How can a small protein hold on to a surface where a helix meets the edge of a β-sheet? Such a site offers backbone groups to pair with and nonpolar patches to cover, but also acidic side chains that are costly to bury without a partner. Here the target is D,D-heptose 1,7-bisphosphate phosphatase from an Acidobacteriota bacterium, and the binder is a 67-residue minibinder. The structures are predictions, and every statement about binding is inferred from them rather than measured.

Target sequence: MNRALFLDRDGVLDALVHYADGWGAPRTPAELRLLPGVRDAVARAAHNGWSIFVISNQPDAAKGYTTRESLQAVHAELLEQLDGAPIREFFYCFHRAEDRCECRKPEPFFVLEAAKKYAIDRGASWFVGDVDTDVEAGRRAGCRTALLEYPHSSSKRGAQKPDLICRDLDHFVRTLIGQPSSNGSQSQD

Starting binder: MDDLLADIASSVSVRERAREAASSGEPFEVEVRGRRRTFQALEYRGRLYVFEIDPATDAIVDVLRLR

Predicted starting complex, target first:
Amino acid sequence: MNRALFLDRDGVLDALVHYADGWGAPRTPAELRLLPGVRDAVARAAHNGWSIFVISNQPDAAKGYTTRESLQAVHAELLEQLDGAPIREFFYCFHRAEDRCECRKPEPFFVLEAAKKYAIDRGASWFVGDVDTDVEAGRRAGCRTALLEYPHSSSKRGAQKPDLICRDLDHFVRTLIGQPSSNGSQSQD
Amino acid sequence: MDDLLADIASSVSVRERAREAASSGEPFEVEVRGRRRTFQALEYRGRLYVFEIDPATDAIVDVLRLR
């Protein structure tokens, strides 16, 4: 069975954008900016045998703030900036919360779909995000949960109890890989 | 193995349909080995991207950059 990292996108891979009414996801490709260390963190996790997936709620087109086409262009720009960093699949839900769809986080839908398609051991896998909705999605999916302390999302966390709290994705990946005597496997100690 | 990606990457007619779909904004379907898959297409910075859509949820479930 494969082990996976299920990553939120905004606040984990890329920065939130400051709009007049608060912080939100990029709405145009010009607004997309990778966070420091993300490419290397993704590459390092994949090199250590983790399958990496992205699961993101992207409601801003349905809310009228942008278009579906612009959100697709944001994704294309994300791929350009990731520059081949090994992410296996991206799953996007475009619904608003009031649409009551089956796929929007905290529903575990995409984790369960990926686990079925790729034979993922969900109990040995992690869901990594910067808000309580991500912790809840991971918990519902039977994953371990990590909460990143991204500064501009702090008002959306604190009510869920994650298994691990880290500063950012790089910190999480280094913690994950260094946990079990990992240096000893090469040195034979 | 990624049979759909290989078929899409090697098919001139699928690439032309994707280019037309990128221009029109309309989704298109590809039937590969008895499976019907729905895509939307986007041209961005001179590259053609296809986004697989799950018709039940209207969610993106895969993305492929065509060459």

At the start, binder strands 2 and 3 lie against the target helix carrying Q72, H75, A76, E77 and E80, while strand 4 runs beside the target strand from E89 to Y92. Each candidate is compared with the parent sequence, meaning the best design so far.

Problem: Binder Q40, on strand 2, hydrogen-bonds to target Q72, and binder A59, on strand 4, rests on target F110. What does Q40V/A59R do?

Solution: Computed binding goes down, and the edits are dropped. The candidate has no reliable docked position. Valine cannot make the glutamine's hydrogen bond, and arginine may be too large for the alanine's place, but their effects cannot be separated here.

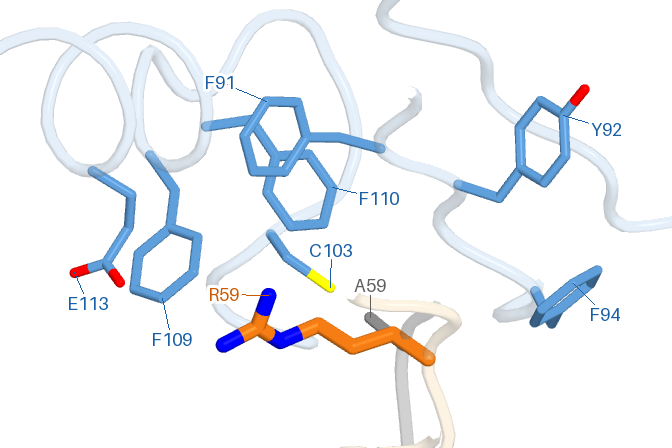
A59R is shown with target F91, Y92, F94, F109 and F110, with the old side chain in gray, the new one in orange and target residues in blue. Throughout, dashed lines are the polar contacts of just the one model drawn; the text follows the consensus of the predictions, so the two can differ.

Problem: Binder R65, on strand 4, forms a salt bridge with target E80. How does R65H fare?

Solution: Computed binding stays about level, so the parent sequence stands. Histidine makes no consistent target contact, while binder L42 picks up target E69. The salt bridge seems dispensable here, perhaps because binder R47 also pairs with E80 in the parent sequence.

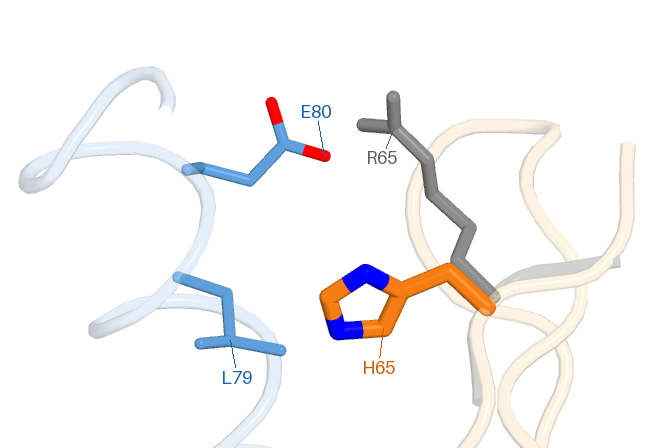
R65H is shown with target L79 and E80.

Problem: Binder L42, on strand 2, sits against target Q72 and A73, and binder V61, on strand 4, against target F91. What follows from L42W/V61S?

Solution: Computed binding goes down sharply, and neither edit is kept. The binder's placement becomes uncertain. Tryptophan may crowd the helix, and serine offers an aromatic ring less nonpolar surface than valine does; either could be responsible.

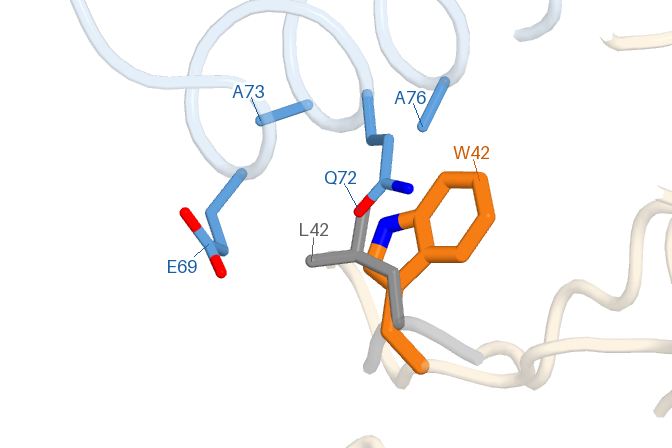
L42W is shown with target E69, Q72, A73 and A76.

Problem: Binder Y49, on strand 3, covers target A76 and L79 and hydrogen-bonds to E80. Binder V63, on strand 4, touches target H75. What happens with Y49V/V63A?

Solution: Computed binding goes up, and this becomes the parent sequence. V49 keeps the contact with A76, and A63 the one with H75. Binder Y44 now reaches target E80, and binder D62 pairs its backbone with target F90. The smaller side chains may together let the strands settle closer, though neither can be credited alone.

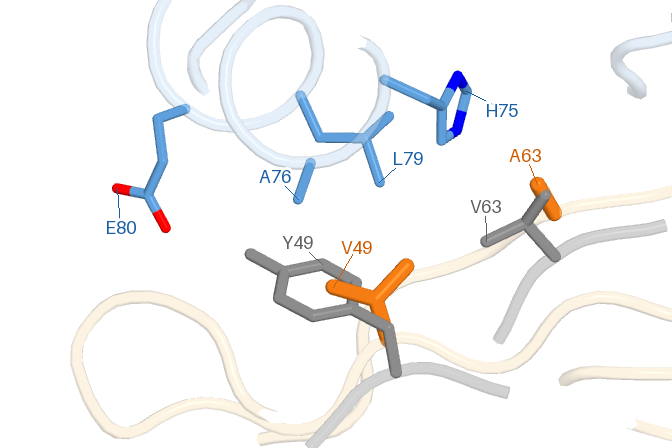
Y49V/V63A is shown with target H75, A76, L79 and E80.

Problem: Binder Y44, on strand 2, spreads over target P29, A73, A76, E77 and E80 and hydrogen-bonds to E77. What is the effect of Y44H?

Solution: Computed binding goes down, so tyrosine stays. Histidine preserves the hydrogen bond but loses A73 and E80, with binder R45 now lying against the latter. Reduced coverage of the helix may be the cost in this particular parent sequence.

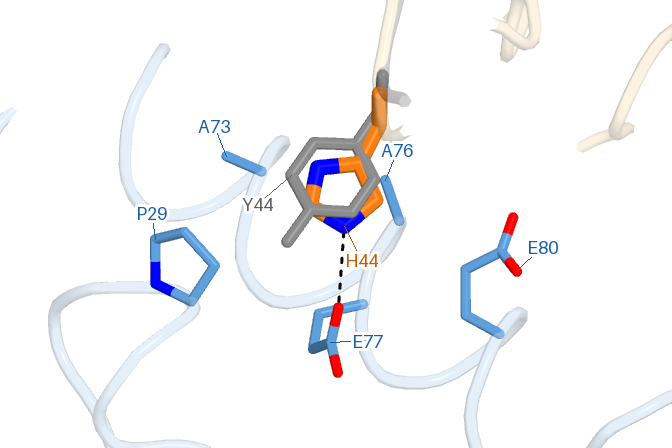
Y44H is shown with target P29, A73, A76, E77 and E80.

Problem: Binder F51, on strand 3, lies over target Q72 and H75, and binder V61 meets target F91. How does F51L/V61T compare?

Solution: The pair is discarded because computed binding goes down. L51 retains only Q72, and T61 just grazes target E89, F90, F91 and F110. Binder R65 gains target L79, but the backbone pairing of binder D62 with target F90 disappears. Thinner nonpolar packing at either edited position could explain the loss.

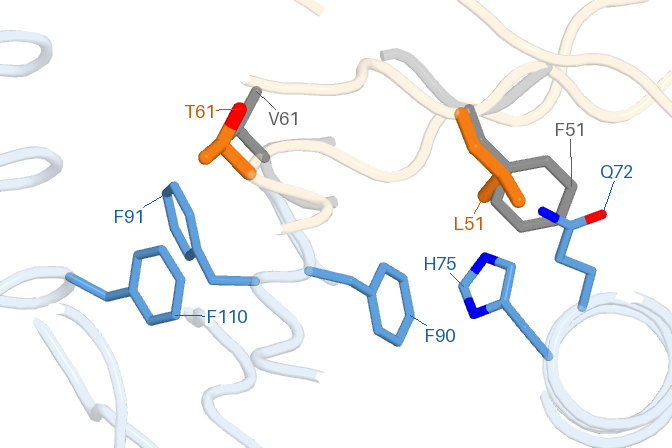
F51L/V61T is shown with target Q72, H75, F90, F91 and F110.

Problem: Binder D62, on strand 4, pairs its backbone with target F90 and presses against target E89, another negative charge. What does D62Y bring?

Solution: Computed binding goes down, and the parent sequence is unchanged. Tyrosine removes the like-charge pairing while keeping the E89 contact and the backbone bond. The contacts do not explain the drop, although a bulky ring may be awkward at this strand edge.

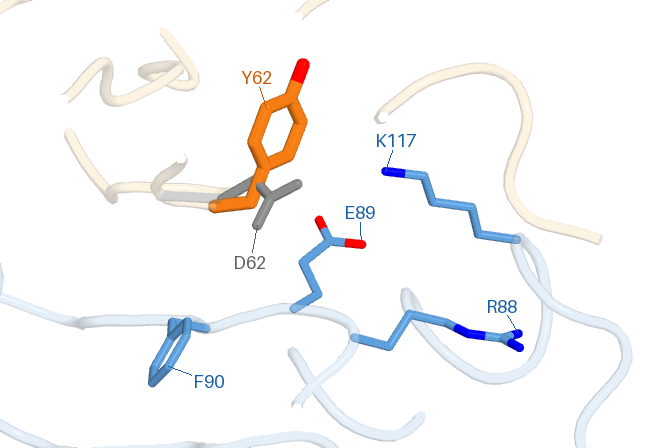
D62Y is shown with target R88, E89, F90 and K117.

Problem: Binder Y44 covers the target helix and hydrogen-bonds to E77, while binder A59 rests on target F110. What comes of Y44H/A59R?

Solution: Computed binding goes down steeply, and the candidate is set aside. No dependable arrangement of the complex emerges. Y44H alone cost less in the same parent sequence, which suggests that arginine adds damage, probably by putting a long, charged side chain against the target's aromatic patch.

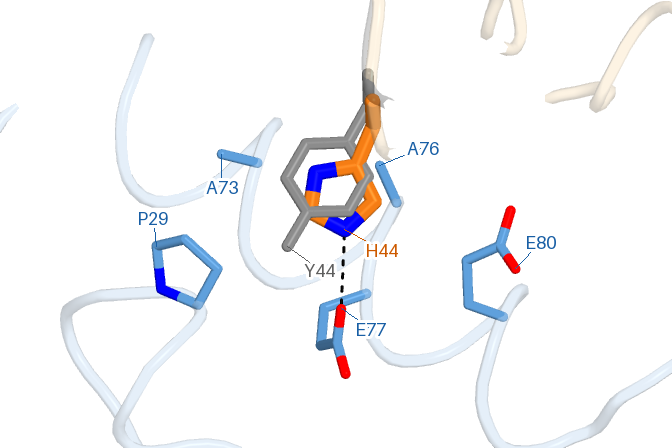
Y44H is shown with target P29, A73, A76, E77 and E80.

Problem: Binder D62 still sets its carboxylate beside target E89 and bonds to the backbone of target F90. What about D62S?

Solution: Computed binding goes up, and serine is carried forward. S62 only brushes E89 and F90, and binder L5 comes into contact with E89. Relief of charge repulsion is a likely contributor, but tyrosine also removed the charge, so serine's small size probably matters too.

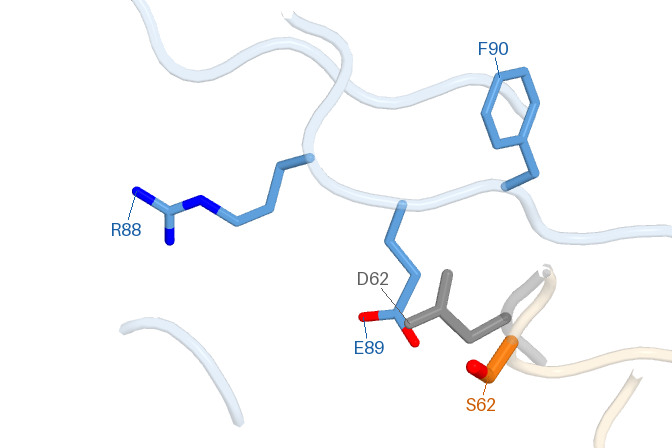
D62S is shown with target R88, E89 and F90.

Problem: Binder A63 nestles against target H75. Where does A63L lead?

Solution: Alanine stays, as computed binding goes down by a wide margin. Leucine finds no lasting contact, and binder L5 and T57 lose their packing on target E89 and E102, respectively. A space that accepts alanine or valine may be too tight for leucine, displacing the binder.

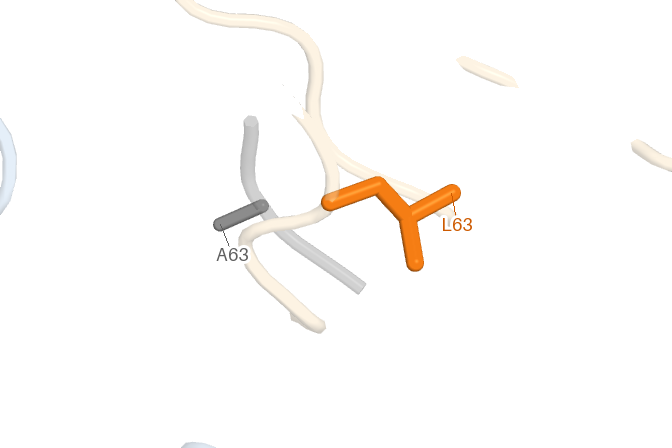
A63L is shown with the old binder laid onto the new pose and no target residue close enough to draw.

Problem: Binder L64, on strand 4, has no regular contact with the target. What does L64H change?

Solution: Computed binding goes up, giving a new parent sequence. H64 hydrogen-bonds to target E89 and the backbone of R88, and lies against E89 and F90. Binder S62 pairs its backbone with F90, and binder T57 reaches target C103. Against this, T57 loses its backbone bond to target H95, binder L5 leaves E89, and binder R37 approaches the like charge of target K117. The gain probably comes from a polar ring engaging groups that leucine cannot hydrogen-bond to.

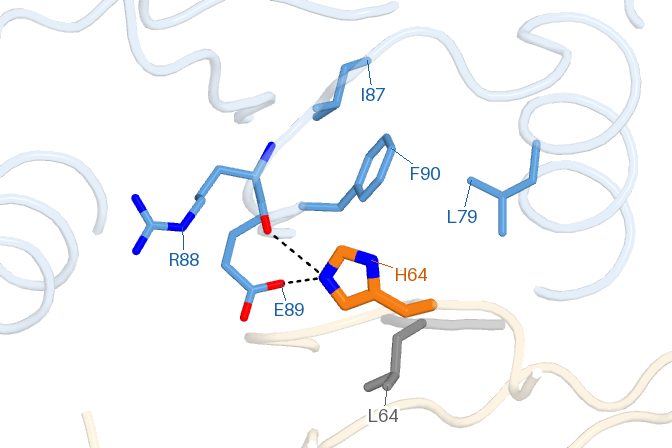
L64H is shown with target L79, I87, R88, E89 and F90.

Problem: Binder L42 packs against target Q72 and A73, and binder H64 bonds to target R88 and E89 while touching F90. How does L42V/H64V perform?

Solution: Computed binding goes down a long way, and both edits are dropped. V42 reaches only Q72, and V64 has no stable partner. Binder T57 regains target H95, but binder A63 loses a backbone bond to target H75, and binder R45 its packing on target E80. Losing histidine's hydrogen bonds plausibly hurts, though the shorter side chain at 42 may share the blame.

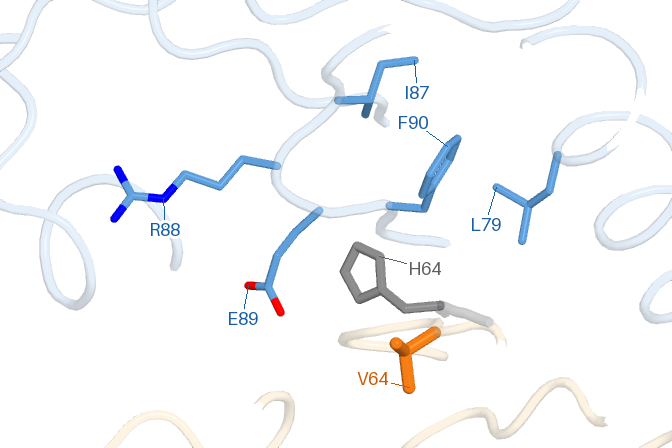
H64V is shown with target L79, I87, R88, E89 and F90.

Problem: Binder Y44 spans target P29, A73, A76, E77 and E80, with a hydrogen bond to E77. Binder E52, on strand 3, has no persistent target contact. What is the result of Y44H/E52L?

Solution: Computed binding goes up, and both edits join the parent sequence. H44 touches A76 and keeps the E77 bond, while L52 remains off the interface. Binder R37 is no longer near target K117, and binder T57 leaves target E102. These contacts do not clearly explain the gain. Y44H was unfavorable earlier, so the difference may lie in leucine stabilizing the binder's sheet or in the intervening strand 4 edits.

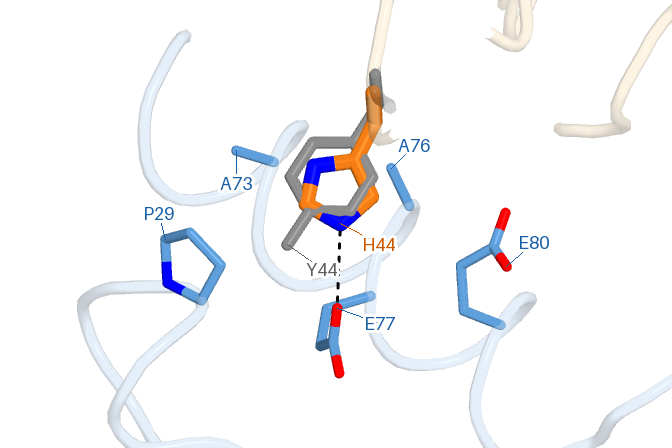
Y44H is shown with target P29, A73, A76, E77 and E80.

Problem: Binder L42 contacts target Q72 and A73, and binder R65 lies along target L79 and forms a salt bridge with E80. What does L42K/R65Y yield?

Solution: Computed binding goes down heavily, leaving the parent sequence in place. The prediction gives no trustworthy binding position. Lysine brings charge to a packing site, and tyrosine gives up the salt bridge. The earlier tolerance of R65H casts some suspicion on L42K, but neither edit is tested alone.

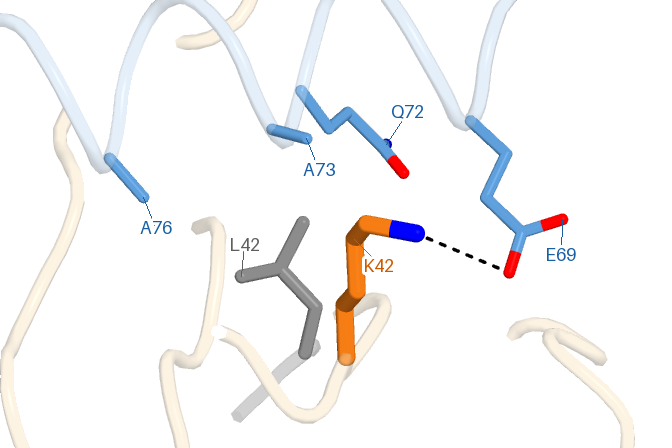
L42K is shown with target E69, Q72, A73 and A76.

Problem: On strand 4, binder D58 holds target R68 through a salt bridge and a backbone hydrogen bond, and binder S62 hydrogen-bonds to target E89. How does D58W/S62H turn out?

Solution: Computed binding goes down markedly, and the pair is not kept. W58 merely skims target R68 and F94. H62 touches E89 and pairs its backbone with target F90. Binder L5 regains E89, but binder V49, A63 and H64 lose their links to target L79, H75 and R88, respectively. The missing salt bridge and renewed bulk at 62 are both plausible causes.

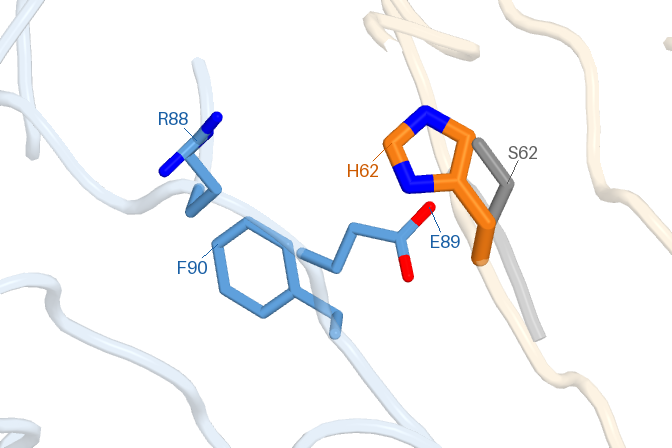
S62H is shown with target R88, E89 and F90.

The best design overall carries Y44H/Y49V/E52L/D62S/A63 in place of V63, together with L64H. Its computed binding is far above that of the start, and its interface is predicted with confidence.

Final binder: MDDLLADIASSVSVRERAREAASSGEPFEVEVRGRRRTFQALEHRGRLVVFLIDPATDAIVSAHRLR

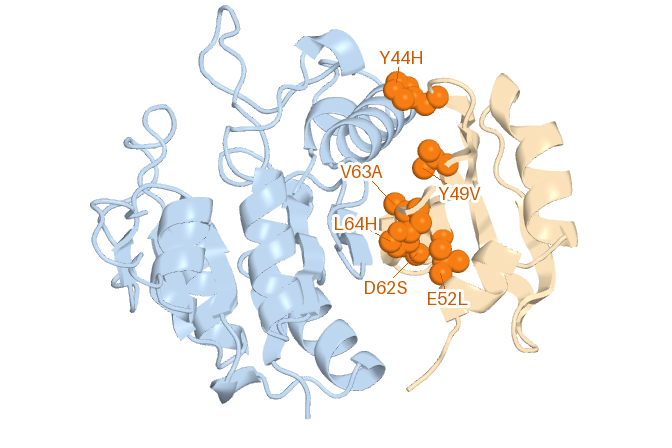
The final complex is shown with the target in pale blue, the binder in pale orange and the side chains that differ from the start as orange spheres.

The predictions favor a binder that fits closely along both the target's strand edge and its helix. On strand 4, binder I60 pairs its backbone with target Y92, while nonpolar A59 and V61 meet target F110 and F91. Near target E89, the predictions prefer a small, neutral residue at binder position 62 and a hydrogen-bonding histidine at 64. Position 63 should stay small against target H75, and binder D58 supplies a countercharge for target R68.

Along the helix, the favored design covers target Q72, A73, H75, A76 and L79 with binder L42, V49 and F51. Binder Q40 hydrogen-bonds to target Q72, and binder H44, R45 and R65 give polar partners to target E77 and E80, although the choice between histidine and tyrosine at 44 depends on the rest of the sequence.

The predictions argue against an acid or a bulky ring at binder position 62, leucine at 63 and arginine at 59. Replacing L42 or V61 also calls for caution, though those edits were tried only in pairs.